Designing a nanobody against an Emticicia A/B barrel protein

The target is the stress-response A/B barrel domain-containing protein from Emticicia.

Target sequence: MQHFQIKCVIFVSYYRILFGFKKMSQAQKKSLLRYLMPAMALGMFAFLMVAYGSAYTPPKAQKQRIVCFKFKQGTSAEAIKKHMADFQDLKRQMPEIAAYSAGETFGEDNSKAEYDVMHYLTFRTEAEVEKFRESTQYKAFEKANEANWDKVLVINSEIK

Starting nanobody, numbered sequentially along the chain: DVQLQESGGGSVQAGGSLTLSCTASGLTSNNYPFGWYRQAPGKERELIATINSEGITNYKDSVQGRFIITRDNTGDNTKSTVTLQMNRLKPEDTAVYYCNTYDRDTRTDTWGQGTRVTVSS

Co-folded model of the target and the binder:
Amino acid sequence: MQHFQIKCVIFVSYYRILFGFKKMSQAQKKSLLRYLMPAMALGMFAFLMVAYGSAYTPPKAQKQRIVCFKFKQGTSAEAIKKHMADFQDLKRQMPEIAAYSAGETFGEDNSKAEYDVMHYLTFRTEAEVEKFRESTQYKAFEKANEANWDKVLVINSEIK
Amino acid sequence: DVQLQESGGGSVQAGGSLTLSCTASGLTSNNYPFGWYRQAPGKERELIATINSEGITNYKDSVQGRFIITRDNTGDNTKSTVTLQMNRLKPEDTAVYYCNTYDRDTRTDTWGQGTRVTVSS
């Protein structure tokens, strides 16, 4: 929330500049709008391009881990939601996880997918993968959710 | 309306120690995990230490063995103090340090304002 609050403070400061615009004479407002509005539009576009470019980091060689789960027949939507939330919480507990994404699987040509959900993780090193796999946090996740699992698929690979 | 306030930042010589503190208030339960993040100039914010509601900790490799995260909750779980003991500090530890917590029910992150740590060679 501090990161969001910092953005809000910058946003509020921008509003204060705009409110100062209201105190100008009518002639000053017309002249300023004639030049400022296009310049501000160009400036916002340039800022977005710089922010995008500055946030982009070329991929490094990374270790990938894909974990897919198939749930037992009759597993409730609530239990699946809990499983997904519990797994996502690992990202917030474990600095080893560089990136995380997950979702429900989908089939092809009216066929059901073999697994119900997929979790995608990246790590910086094989040692980090090992720390994740052996962690108390991951074992607690397993203990809390494994009763609902029919089968699990794990794939480890390297991105070049 | 969870609020976090960091303190304890400052300047220190390499090899020295600092203790950061994060006071959390407005907690609605004991299920809030806490993390310390840092952001060095020109770099992305990175997670360096975590502690969950059960006291289980985890550390980034670069701080493992040097930093210690602890927490102390009030009995009614509306307030918590989270501490980061930083030992054997290195110039590369220079950053703004942020305390964070996450509410799973609202999917809301709460961040402190940050406290600056400068480590001189």

Every structure and every verdict on binding here comes from prediction, not measurement.

Problem: What does D109S, in the binder's CDR3, do to the starting design?

Solution: The change is computed to be unfavorable and is dropped. Serine removes a negative charge, but neither version is placed reliably on the target, so contacts cannot explain the result.

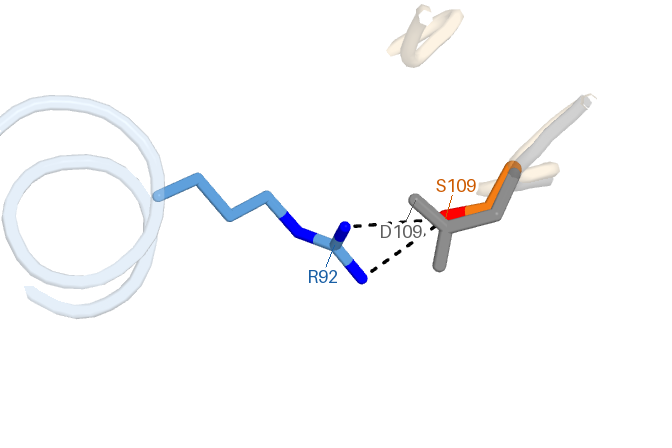
D109S near target Arg92, with the old side chain gray, the new one orange and target residues blue. Here and below, any dashes link polar atoms that lie close in one sampled model; the text goes by what most predictions agree on, which may be fewer bonds.

Problem: How does N58T/T110W, spanning CDR2 and CDR3, fare?

Solution: The pair is computed to be neutral and is not kept. Even with a bulky tryptophan added, the binder has no dependable position on the target.

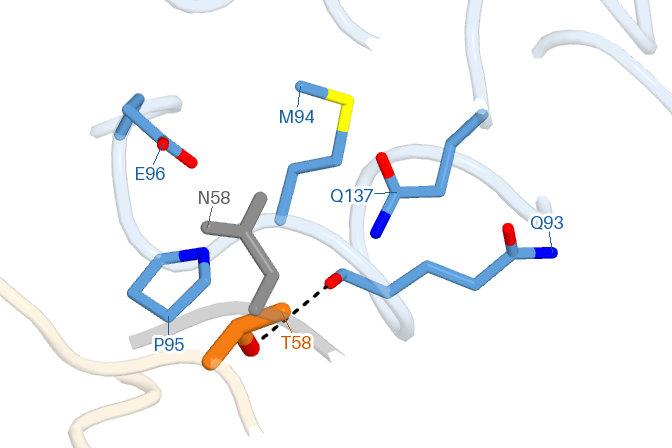
N58T with target Gln93, Met94, Pro95, Glu96 and Gln137.

Problem: What follows from P33F in CDR1?

Solution: This variant is computed to be strongly favorable and becomes the working design. The binder now adopts a defined pose, with Phe33 resting against target Asp89 and Gln93. The ring probably offers this helical patch a broad packing surface, though removing proline may also reshape the loop.

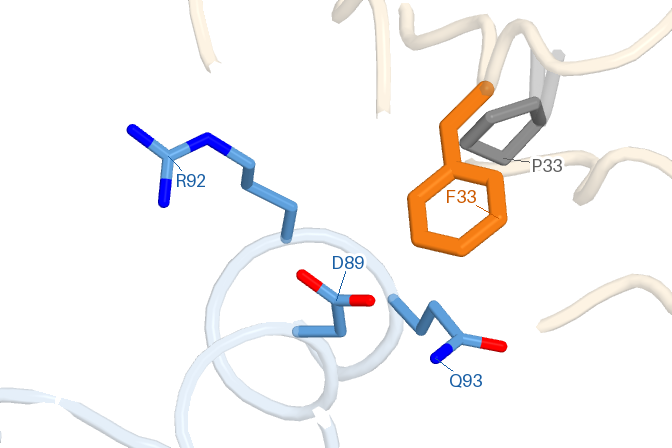
P33F with target Asp89, Arg92 and Gln93.

Problem: What happens when D109F puts a ring in CDR3?

Solution: It is computed to be strongly unfavorable. Binder Asp109 forms a salt bridge with target Arg92 in the working design. Phenylalanine cannot supply that charge, which may be why the variant has no reliable pose.

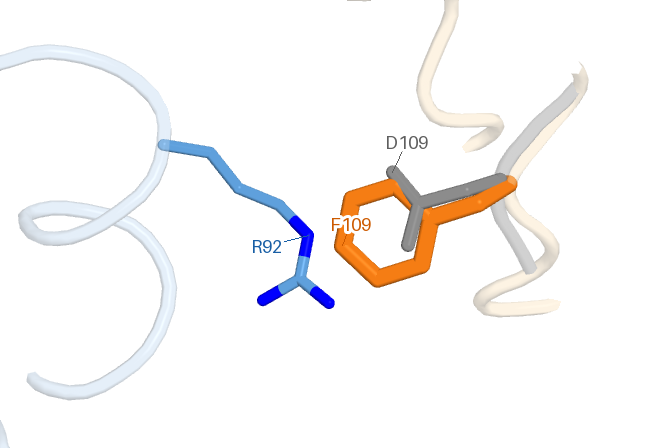
D109F beside target Arg92.

Problem: How does R107T, also in CDR3, compare?

Solution: Threonine is computed to be unfavorable here. Binder Arg107 lies against target Ala85, whereas Thr107 makes no lasting contact, plausibly because it is too short.

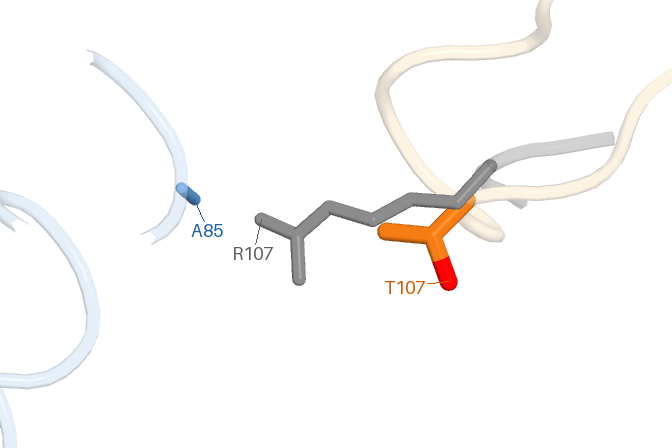
R107T beside target Ala85.

Problem: What is the effect of adding a hydroxyl in CDR1 with F33Y?

Solution: The addition is computed to be unfavorable. Both rings lean on target Asp89 and Gln93, so the contacts do not explain the difference. The hydroxyl may be costly to bury.

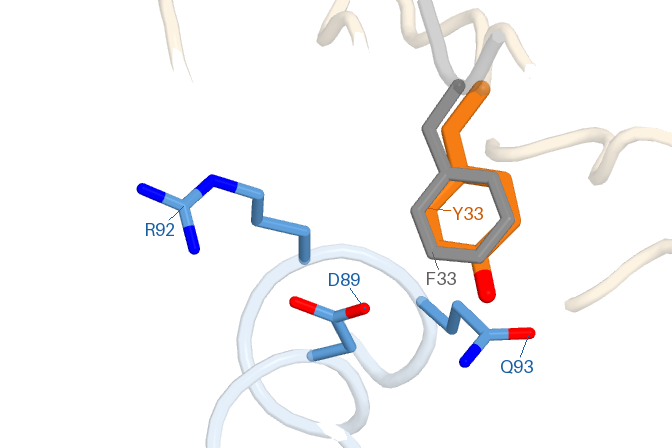
F33Y with target Asp89, Arg92 and Gln93.

Problem: What about F33L/D109E, in CDR1 and CDR3?

Solution: Together they are computed to be strongly unfavorable. The pose becomes uncertain, with no clear replacement for Phe33's packing against target Asp89 and Gln93 or Asp109's bridge to target Arg92. Hydrophobicity and charge are preserved, so shape seems to matter, but neither change can be blamed alone.

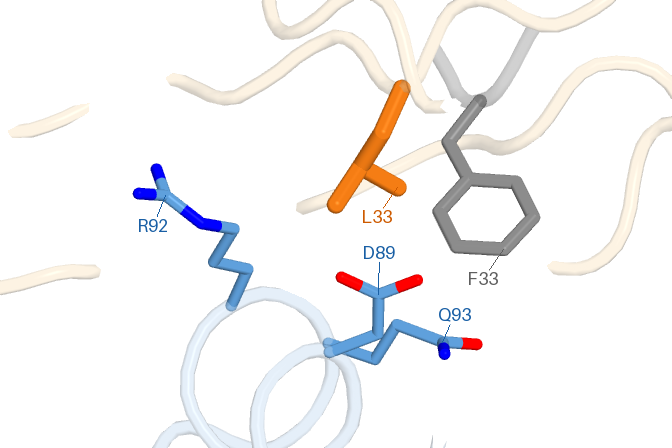
F33L with target Asp89, Arg92 and Gln93.

Problem: What does D109N, from acid to amide, do in CDR3?

Solution: The amide is computed to be unfavorable. The salt bridge to target Arg92 becomes a hydrogen bond. Since the two side chains are nearly the same size, the charge itself appears to contribute.

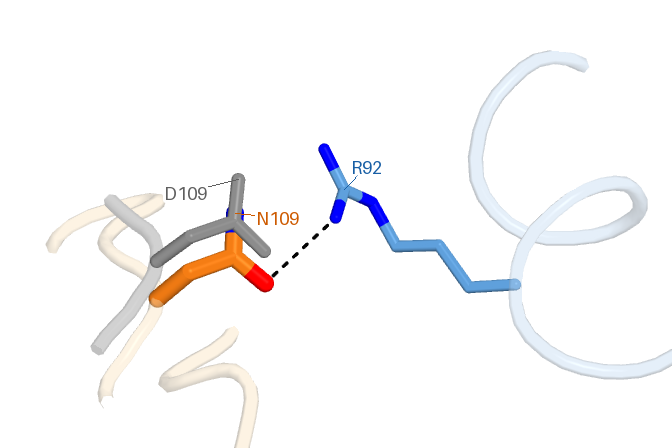
D109N beside target Arg92.

Problem: What is the effect of removing a hydroxyl in CDR3 with Y102F?

Solution: The removal is computed to be favorable and joins P33F in the working design. Binder Tyr102 hydrogen-bonds to target Asp89 and lies against target Arg92, while Phe102 keeps only the latter contact. A hydrogen bond must repay the cost of stripping water from both partners, and perhaps this one does not.

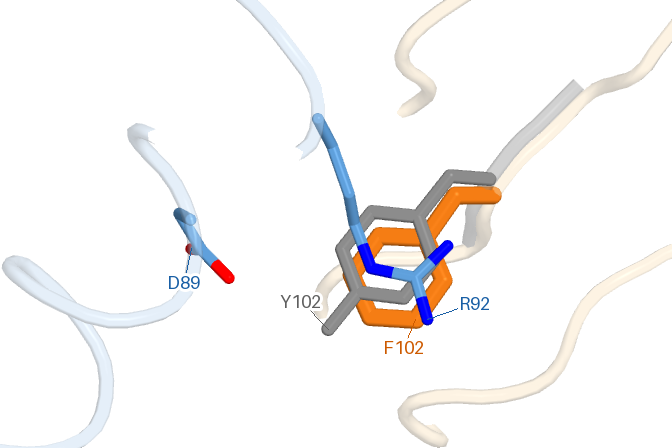
Y102F with target Asp89 and Arg92.

Problem: How does T50I/I56V in CDR2 turn out?

Solution: The variant is computed to be neutral and is set aside. Binder position 50 loses its hydrogen bond to the backbone of target Gln93 but now packs against Arg92 as well as Gln93. Binder Val56 meets target Thr136 in addition to Gln137. Meanwhile, binder Asn52 and Asn58 lose their packing with target Gln93 and Pro95, and binder Lys60 is no longer near the like-charged target Arg124. Gains and losses may cancel.

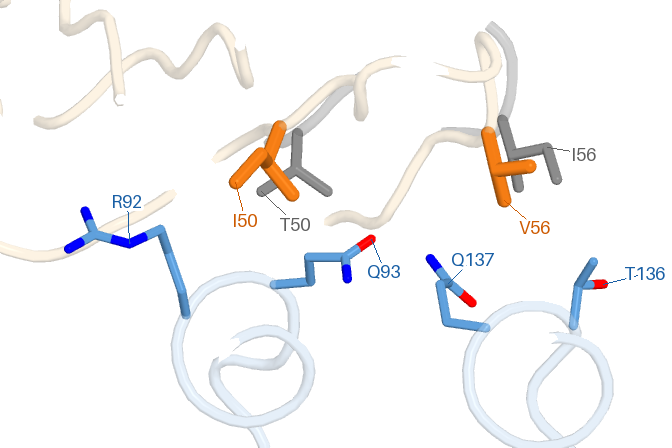
T50I/I56V with target Arg92, Gln93, Thr136 and Gln137.

Problem: And N52T/I56Q, in the same loop?

Solution: This pair is computed to be unfavorable. Binder Asn52 hydrogen-bonds to and packs against target Gln93, which Thr52 only grazes. Binder Ile56 rests on target Gln137, whereas Gln56 merely brushes target Thr136. Elsewhere, binder Leu47 gains contact with target Arg92, but binder Arg104 loses its salt bridge to target Asp86. The looser fit could stem from either change.

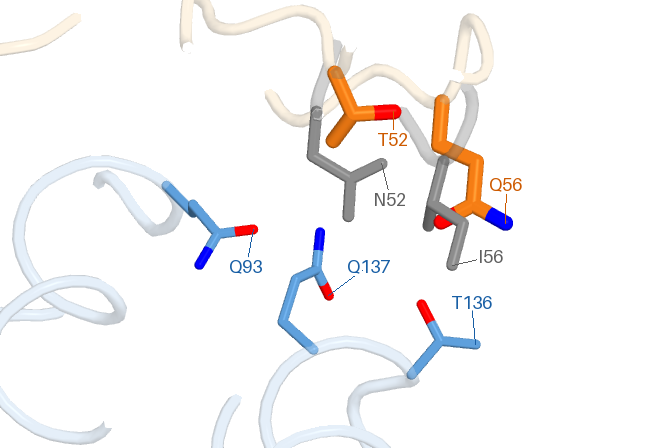
N52T/I56Q with target Gln93, Thr136 and Gln137.

Problem: What comes of F102T/R104T in CDR3?

Solution: The double change is computed to be strongly unfavorable. It removes both the ring against target Arg92 and the arginine bridging to target Asp86 and Asp89, and no trustworthy pose remains. Small, neutral threonines presumably cannot fill these roles, though the two losses are not separated here.

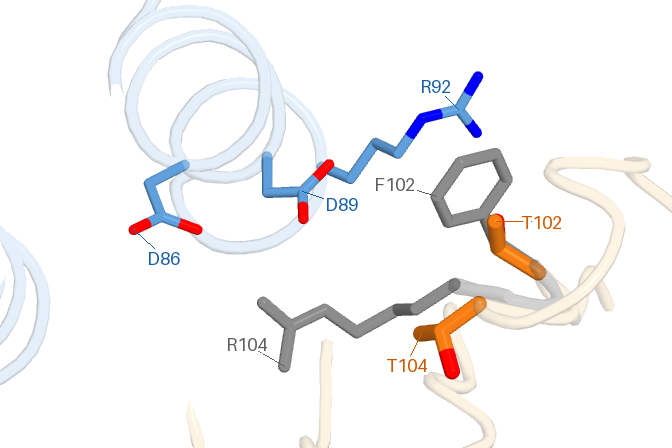
F102T/R104T with target Asp86, Asp89 and Arg92.

Problem: What happens when T50H/N58W brings rings into CDR2?

Solution: The combination is computed to be favorable, and the working design takes both changes. Binder His50 stays against target Gln93 without threonine's hydrogen bond to its backbone. Binder Trp58 gives up asparagine's hydrogen bonds to the target's Gln93 backbone and Lys131, keeps the one to Glu96, and extends its packing from Pro95 to Met94 and Glu96. Binder Tyr59 loses a backbone hydrogen bond to target Lys131, and binder Lys60 leaves target Pro95 and the like-charged Arg124. Broader coverage of the target loop may outweigh the lost bonds, but the credit belongs to the pair.

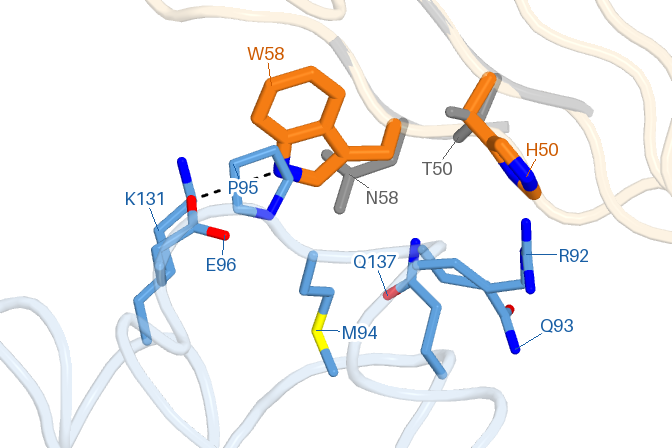
T50H/N58W with target Arg92 through Glu96, Lys131 and Gln137.

Problem: How does R107H in CDR3 fare?

Solution: Histidine is computed to be unfavorable. In the current working design, binder Arg107 forms a salt bridge with target Asp89. His107 only skims target Gln88 and Asp89, probably because it is shorter and mostly uncharged.

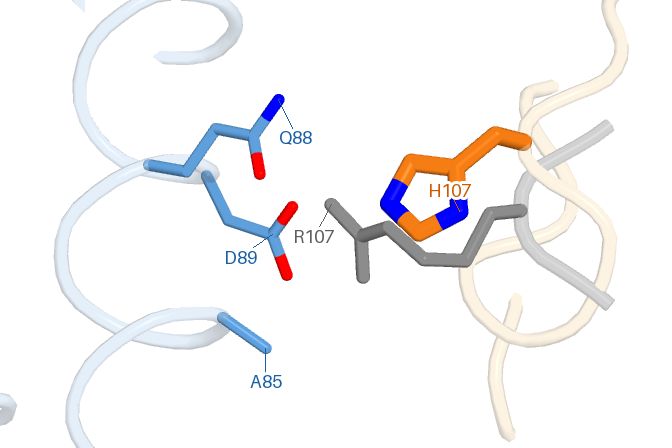
R107H with target Ala85, Gln88 and Asp89.

Problem: What does F33I/E54I do across CDR1 and CDR2?

Solution: The variant is computed to be strongly unfavorable. It cannot be placed with confidence. Binder Phe33 sits against target Asp89 and Gln93, while binder Glu54 hardly reaches target Ala140, so losing the ring is a plausible cause, though the paired change leaves that unproven.

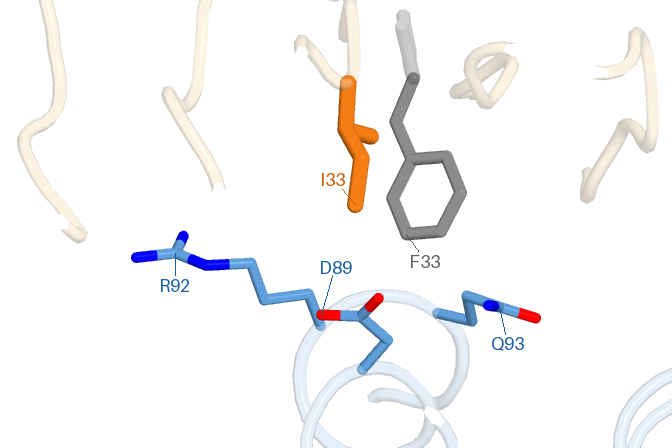
F33I with target Asp89, Arg92 and Gln93.

Problem: What follows from Y59K in CDR2?

Solution: Lysine is computed to be neutral and is not adopted. Binder Tyr59 has only a glancing contact with target Lys131, and Lys59 has no consistent partner, suggesting that this side chain contributes little.

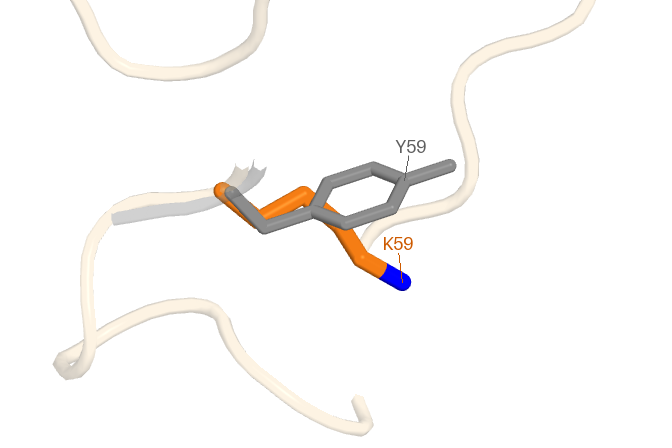
Y59K, with no target residue close enough to draw.

The best design overall carries P33F/T50H/N58W/Y102F. It is computed to be far more favorable than the start, with a confidently predicted interface.

Final sequence: DVQLQESGGGSVQAGGSLTLSCTASGLTSNNYFFGWYRQAPGKERELIAHINSEGITWYKDSVQGRFIITRDNTGDNTKSTVTLQMNRLKPEDTAVYYCNTFDRDTRTDTWGQGTRVTVSS

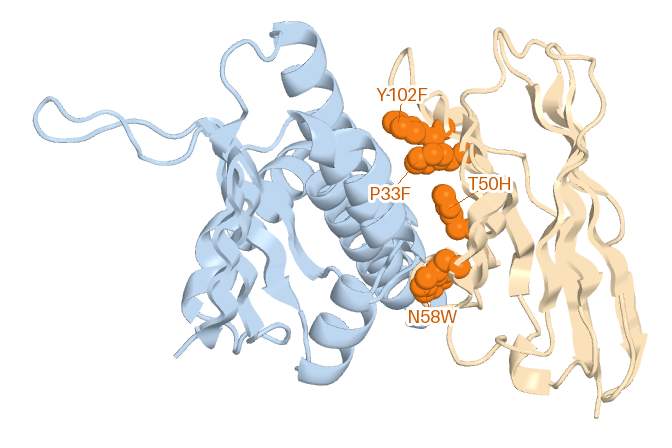
The final complex, with the target pale blue, the binder pale orange and side chains that differ from the start as orange spheres.

The predictions favor a binder that matches the charges on the target's helix. In CDR3, Arg104 pairs with target Asp86 and Asp89, binder Arg107 with target Asp89, and binder Asp109 with target Arg92. Alongside these, they favor phenylalanine over tyrosine at binder position 33, against target Asp89 and Gln93, and at 102, against target Arg92.

In CDR2, they favor His50 and Trp58 together, covering target Gln93 through Glu96. Binder Asn52 offers a hydrogen bond to target Gln93, while hydrophobic Ile56 and a backbone hydrogen bond from binder Thr57 engage target Gln137. The framework adds Leu47 against target Pro95 and Asp61 paired with target Lys131.

The predictions disfavor neutralizing the CDR3 charges, shortening its arginines or making the N52T/I56Q pair. Swapping either interface phenylalanine for a nonaromatic residue also looks risky, though that evidence comes only from paired changes.